The surface that this nanobody covers on its target, a bacteriocin immunity protein, is mostly helical, with a short loop at one edge and charged side chains scattered among nonpolar ones.

Target sequence: MKKTEEINQIIVELYDLILNKEVKERERVSLIEAKNKLEKQEYFPRVMKDLEYQLRPLAIKSQLTPPVAAFYLKISTIGRFEQELGRGLASTPIAFGPFFQ

Starting nanobody: EVQLVESGGGLVQPGGSLTLSCAASGFTDKLPFMAWYRQAPGKKRELVAGILIDGFTLYMDSVKGRFTISRDNAKNSVYLQMNSLRAEDTAVYYCATDDSRGIFSFRLDHYLWGQGTLVTVSS

Residues are numbered sequentially along each chain, not by an antibody scheme. All structures and binding outcomes here are computed predictions, not measurements.

At the start, the binder's CDR1 loop rests on target L73 and T77. CDR2 reaches from target A59 to R80, and in CDR3, F106 sits among target I10, F44, K74, I75 and I78. Each variant is built on the current lead, initially this design, and its substitutions carry forward only if it takes the lead.

Problem: Are Y59→F in CDR2, with I103→H and F104→Y in CDR3, favourable for binding?

Solution: They are predicted to be neutral. Binder position 59 hydrogen-bonds to target S62 through its backbone, which phenylalanine does too. In a shifted pose, position 103 leaves target F96, while 104 trades target K3 and E6 for F81 and a hydrogen bond to R80. Gains and losses may cancel.

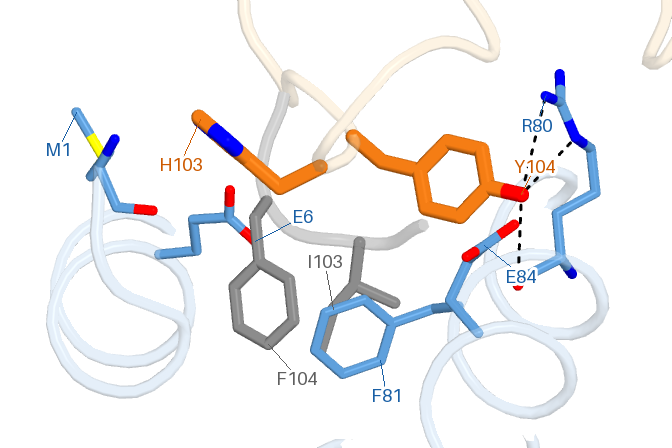
F104→Y and I103→H near target E6, R80 and F81, with old side chains gray, new ones orange and target residues blue. Only one of the repeated predictions is pictured each time, with dashes for its possible hydrogen bonds; the text goes by what most predictions agree on, which may be fewer bonds.

Problem: Do F33→L in CDR1, L52→E in CDR2 and F106→D in CDR3 improve affinity?

Solution: No, predicted affinity is far poorer, and no reliable pose emerges. Binder L52 normally lies against target S76 and R80, and F106 occupies a largely nonpolar pocket. Burying a carboxylate there is probably costly, though the substitutions cannot be separated.

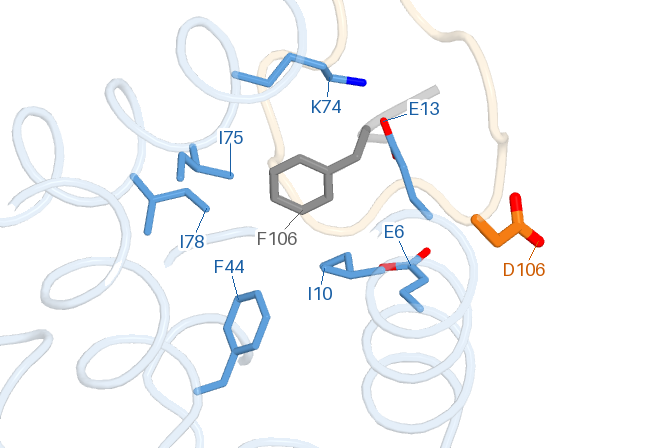
F106→D laid onto the earlier pose, among target I10, F44, I75 and I78.

Problem: What would you expect from P32→L and F33→L in CDR1?

Solution: Expect much stronger binding, making this the current lead. Binder L32 keeps the proline's contact with target T77 and extends to F81 and E84. L33 retains target L73 and T77 and adds K74, while binder L47 and L58 also reach L73. Flexible leucines may fit this helix better than the two rings.

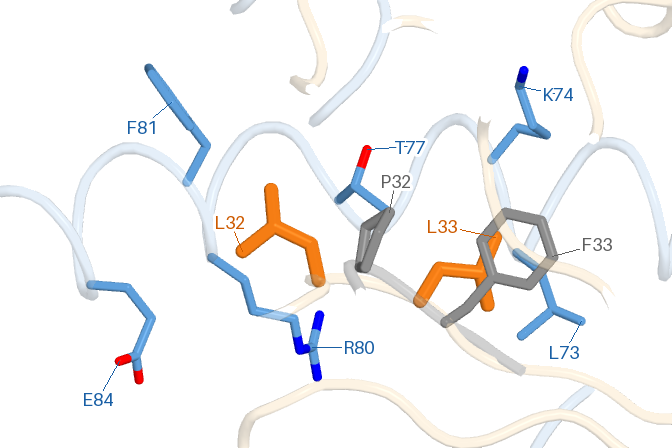
P32→L and F33→L beside target L73, K74, T77 and F81.

Problem: Is it favourable to combine L31→P, L32→P and L33→F in CDR1?

Solution: No, the prediction is strongly unfavourable. Position 31 has no lasting contact either way, but 32 loses target E84 and 33 loses K74. Binder D98 also loses its salt bridge to K74. Reverting the leucines plausibly spoils the fit, and adjacent prolines may constrain the loop.

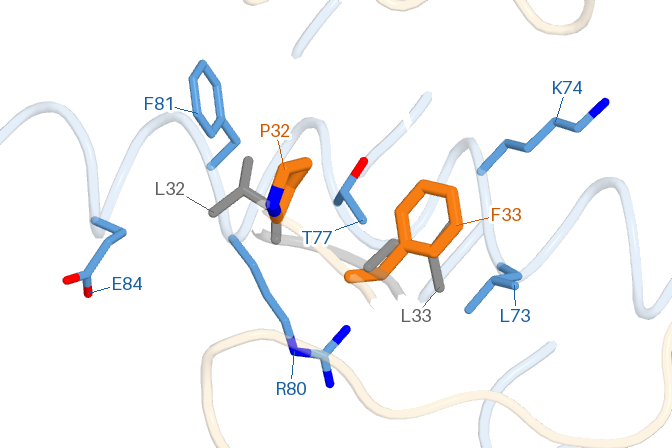
L32→P and L33→F beside target L73, T77 and F81.

Problem: Do G50→S in CDR2 and R107→M in CDR3 give better affinity than the current lead has?

Solution: No, modelled affinity is far poorer, with no dependable placement. In the lead, G50 grazes target L73, perhaps leaving little room for a side chain, while R107 touches target Q9 and makes a backbone hydrogen bond to K74. Either substitution could be responsible.

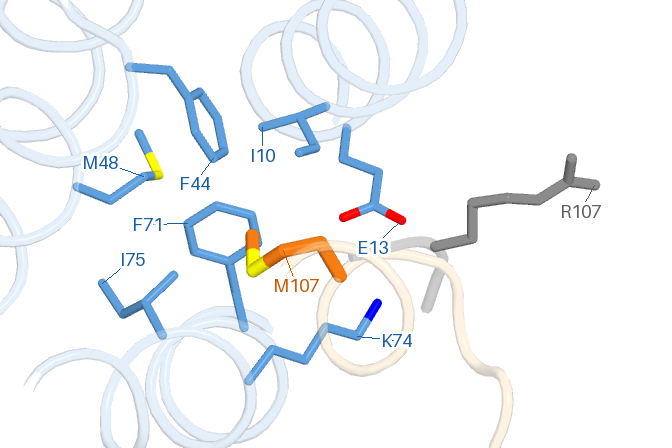
R107→M near target I10, E13, F71 and K74.

Problem: What should happen with I53→N in CDR2 and R107→W in CDR3?

Solution: Expect much weaker binding. The more polar N53 gives up target E84. W107 lies against target I10, F44, F71, K74 and I75, overlapping the site used by binder F106. The pose shifts and binder D98 loses its salt bridge, so the rings may be competing for one pocket.

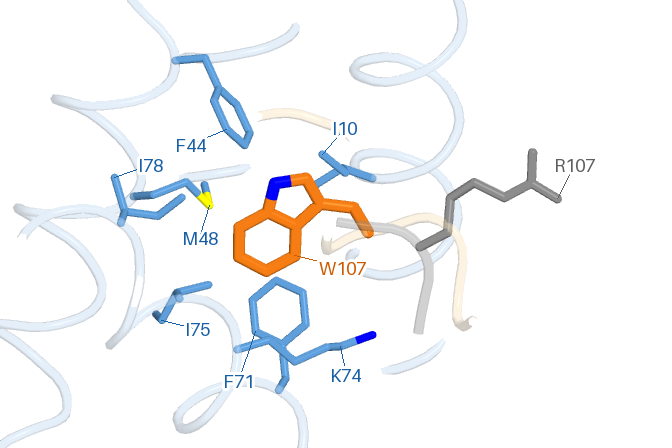
R107→W among target I10, F44, F71 and I75.

Problem: Could you say whether I103→T and Y111→K in CDR3 are favourable?

Solution: They are computed to be unfavourable. The smaller T103 only skims target F81, where isoleucine sits firmly, and K111 loses the tyrosine's contact with target K74. A ring can lie along a lysine's hydrocarbon stem, whereas another lysine may be repelled.

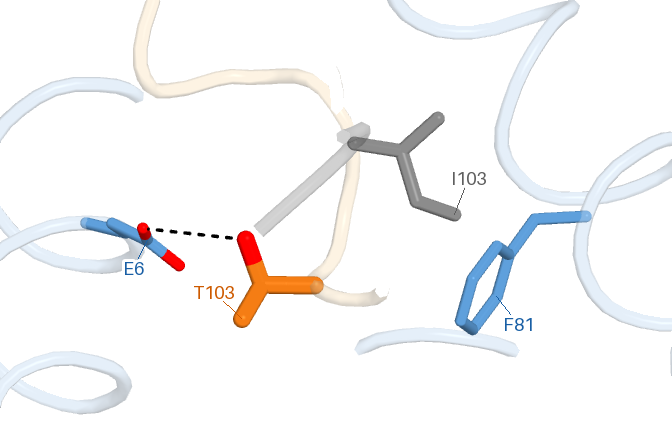
I103→T near target E6 and F81.

Problem: Does affinity improve with G50→E and D54→F in CDR2, plus I103→L in CDR3?

Solution: No, predicted affinity falls sharply and the pose becomes uncertain. F54 cannot make the aspartate's salt bridge to target R80, and E50 may crowd target L73. Exchanging isoleucine for leucine beside target F81 is chemically the mildest change.

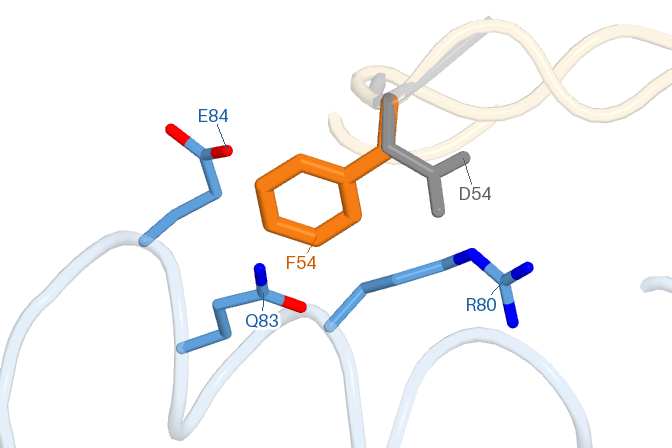
D54→F laid onto the earlier pose, beside target R80, Q83 and E84.

Problem: What would L33→F in CDR1 and L58→K in CDR2 do?

Solution: Expect weaker binding, in a different pose. Binder position 58 leaves target A59, Y72 and L73 to form salt bridges with E6 and E82, and 33 trades target L73 and K74 for F81. The new charge pairs apparently fail to repay the lost nonpolar fit.

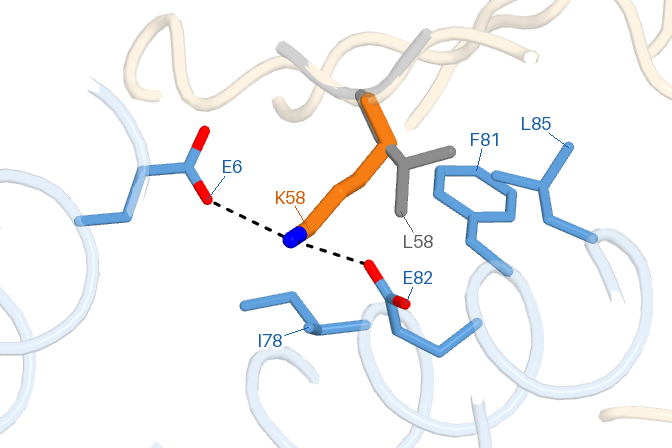
L58→K with target E6, F81 and E82 in the new pose.

Problem: Are L32→Y in CDR1, with D98→W and L108→Y in CDR3, favourable?

Solution: Neither favourable nor harmful, by prediction. Y32 keeps target T77 and F81 and exchanges E84 for R80. W98 still lies against target K74 without the salt bridge, while Y108 loses target F71 and only brushes E13 and K74. The contacts do not explain why these losses are tolerated.

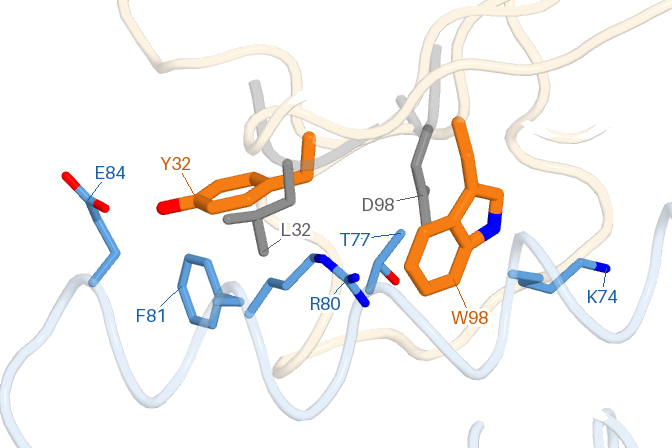
L32→Y and D98→W near target K74, T77, R80 and F81.

Problem: Do F56→Y in CDR2 and Y111→R in CDR3 raise affinity?

Solution: No, computed affinity is poorer, and the binder docks differently. Position 56 moves from target Y72 to P66 and A69. Position 111 leaves target K74 and ends up beside R80, where the like charges probably repel.

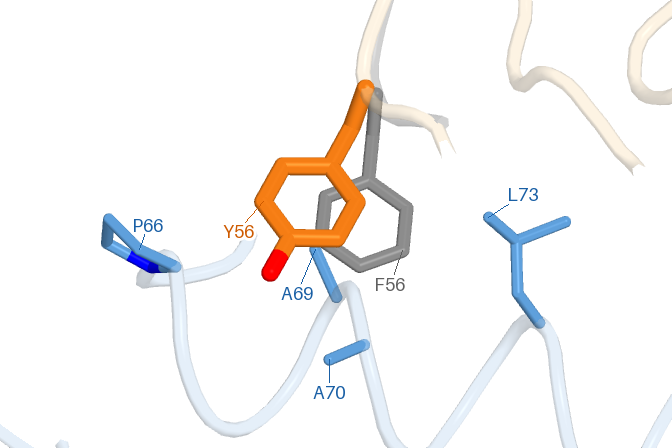
F56→Y with target P66 and A69 in the new pose.

Problem: What would you expect from L32→P in CDR1, with I103→L and L108→E in CDR3?

Solution: Expect weaker binding. The pose shifts, P32 loosens from target T77 and F81, and L103 only grazes F81. E108 loses the leucine's contacts with target E13, F71 and K74, perhaps because one glutamate repels the other.

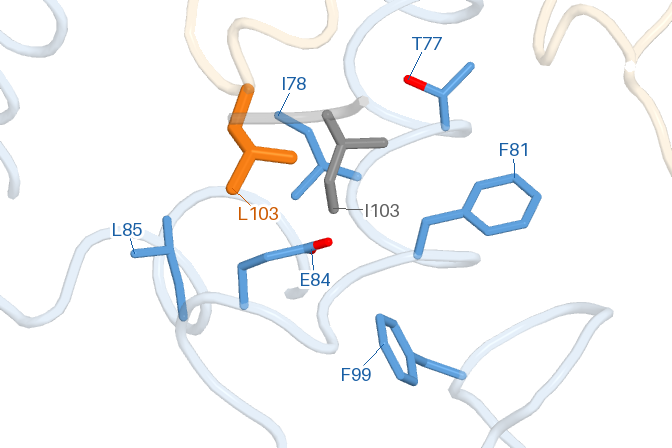
I103→L near target T77, I78 and F81.

Problem: Would L32→P and L33→F in CDR1, with H110→R in CDR3, favour binding?

Solution: No, they are predicted to be strongly unfavourable. Position 110 has no stable contact before or after. P32 loses target F81 and E84, and F33 loses K74, which again suggests that the leucine pair matters.

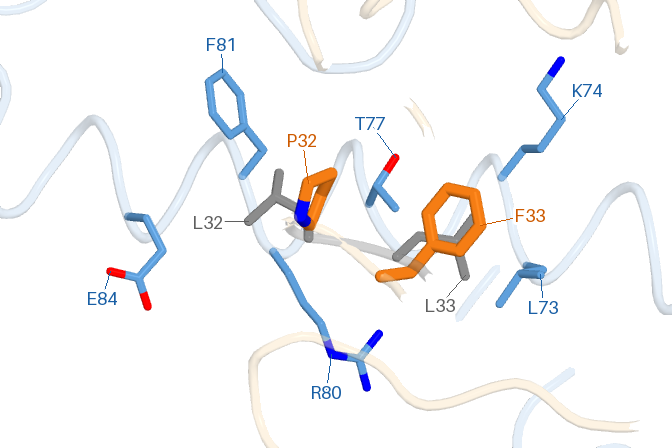
L32→P and L33→F beside target L73, K74, T77 and F81.

Problem: Is affinity better with F56→V in CDR2, plus I103→L and Y111→E in CDR3?

Solution: No, modelled affinity is far poorer. L103 keeps target F81, but the short V56 loses Y72 and the pose shifts. Despite its opposite charge, E111 does not pair with target K74, and binder D98 loses its salt bridge there. The missing rings are the likelier cause.

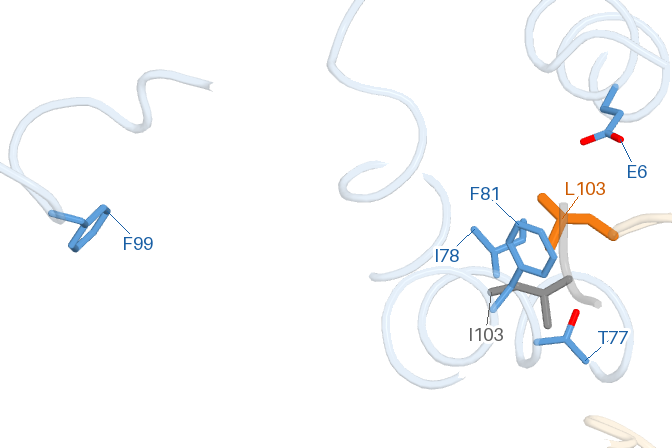
I103→L near target I78, F81 and F99.

Problem: What should follow from G50→R and D54→I in CDR2, with F104→L in CDR3?

Solution: Expect much weaker binding, with no trustworthy pose. The variant removes the salt bridge to target R80, replaces a ring touching target F96 and F99, and adds a long side chain near L73. Crowding at binder position 50 is again plausible but unproven.

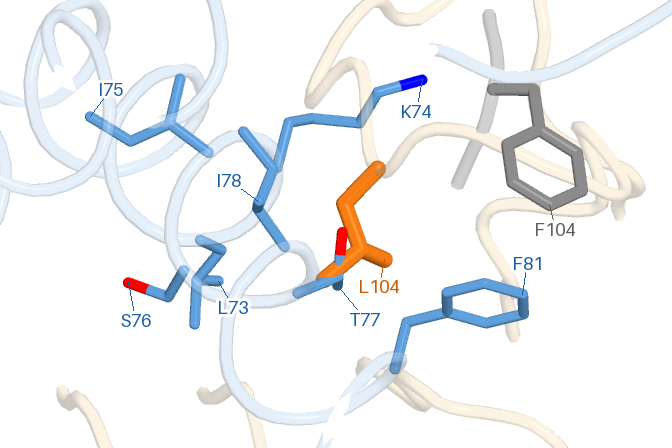
F104→L laid onto the earlier pose, near target K74, T77, I78 and F81.

Problem: Are S100→R, R101→W and I103→L in CDR3 favourable?

Solution: Yes, they are predicted to be favourable, and this becomes the current lead. W101 rests on target F81, where arginine has no lasting contact. Position 103 leaves F81 and lightly brushes target E6, F44 and F100, while binder position 100 stays clear. The new aromatic contact may explain the gain, although it is not isolated.

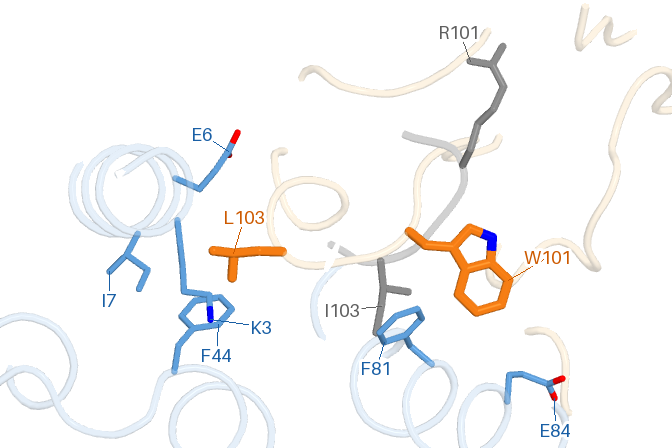
R101→W and I103→L near target E6, F44 and F81.

Problem: Do R100→T, G102→W and L103→Y in CDR3 improve affinity?

Solution: Yes, predicted affinity is better, and this becomes the current lead. None of the new side chains steadily touches the target, so the effect may come through loop shape. Binder F104 moves from target E6 to F81, S105 trades a backbone hydrogen bond to target K74 for a hydrogen bond to E6, and L108 reaches target I10.

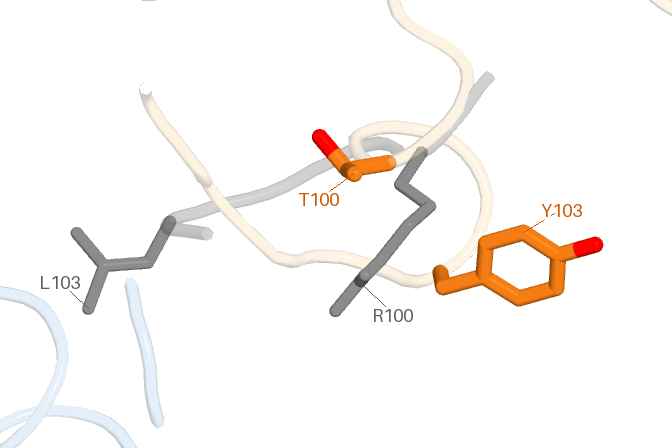
L103→Y and R100→T, with no target residue close enough to draw.

Problem: What would you expect from L32→Y in CDR1 and D98→T in CDR3?

Solution: Expect weaker binding. Y32 keeps target T77, R80 and F81, but T98 loses target K74, and binder S105 loses its bond to E6. Since the earlier variant with W98 is neutral, keeping some contact with K74 may matter more than the charge itself.

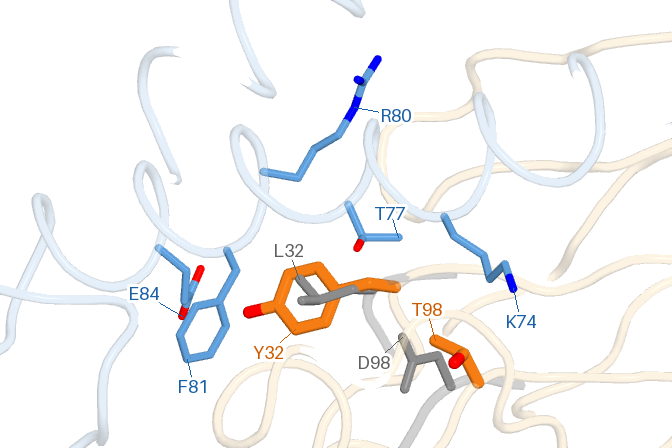
L32→Y and D98→T near target K74, T77, R80 and F81.

Problem: Are L52→Y in CDR2 and L108→F in CDR3 favourable?

Solution: No, the prediction is strongly unfavourable. Y52 loses target T77 but gains hydrogen bonds to S76 and the L73 backbone. F108 leaves target E13 and F71 for F44, K74 and I78, which line binder F106's pocket, and binder D98 loses its salt bridge. The larger rings may make their contacts at their neighbours' expense.

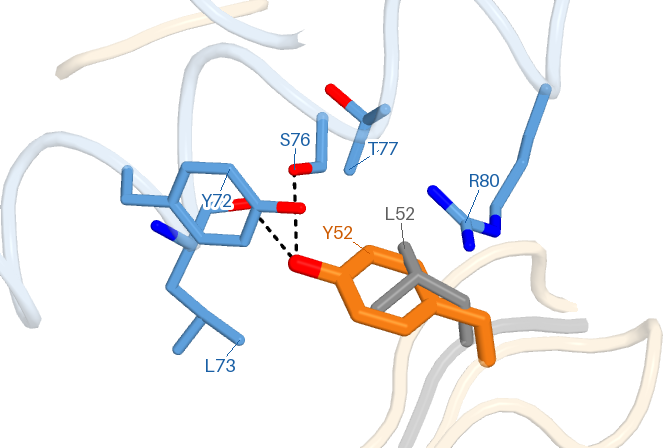
L52→Y beside target L73, S76, T77 and R80.

The best design overall carries P32→L, F33→L, S100→T, R101→W, G102→W and I103→Y, and is predicted to bind far better than the start, with a confidently modelled interface.

Final sequence: EVQLVESGGGLVQPGGSLTLSCAASGFTDKLLLMAWYRQAPGKKRELVAGILIDGFTLYMDSVKGRFTISRDNAKNSVYLQMNSLRAEDTAVYYCATDDTWWYFSFRLDHYLWGQGTLVTVSS

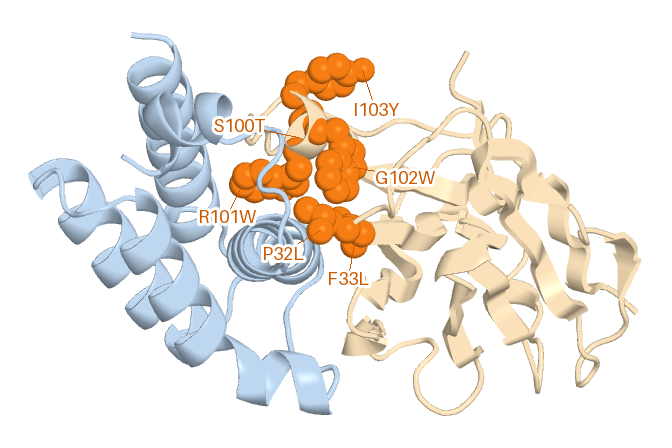
The final complex, with the target pale blue, the binder pale orange and side chains that differ from the start as orange spheres.

For this target, the predictions favour leucines at binder positions 32, 33 and 52, along the helix bearing target L73, T77, R80 and F81. They favour aromatic rings at 56 against target Y72, at 101 and 104 against F81, at 106 in the pocket around I10, F44 and I75, and at 111 beside K74, with leucine at 108 against F71. Around these, binder D54 and D98 pair with target R80 and K74, and binder Y59 and K64 hydrogen-bond to target S62 and K61.

Because substitutions come in groups, advice on any single position is an inference. The predictions favour keeping glycine at binder position 50 and avoiding proline at 32, phenylalanine at 33, new charges at 52, 58, 106, 108 or 111, and extra rings that intrude on the pocket held by F106.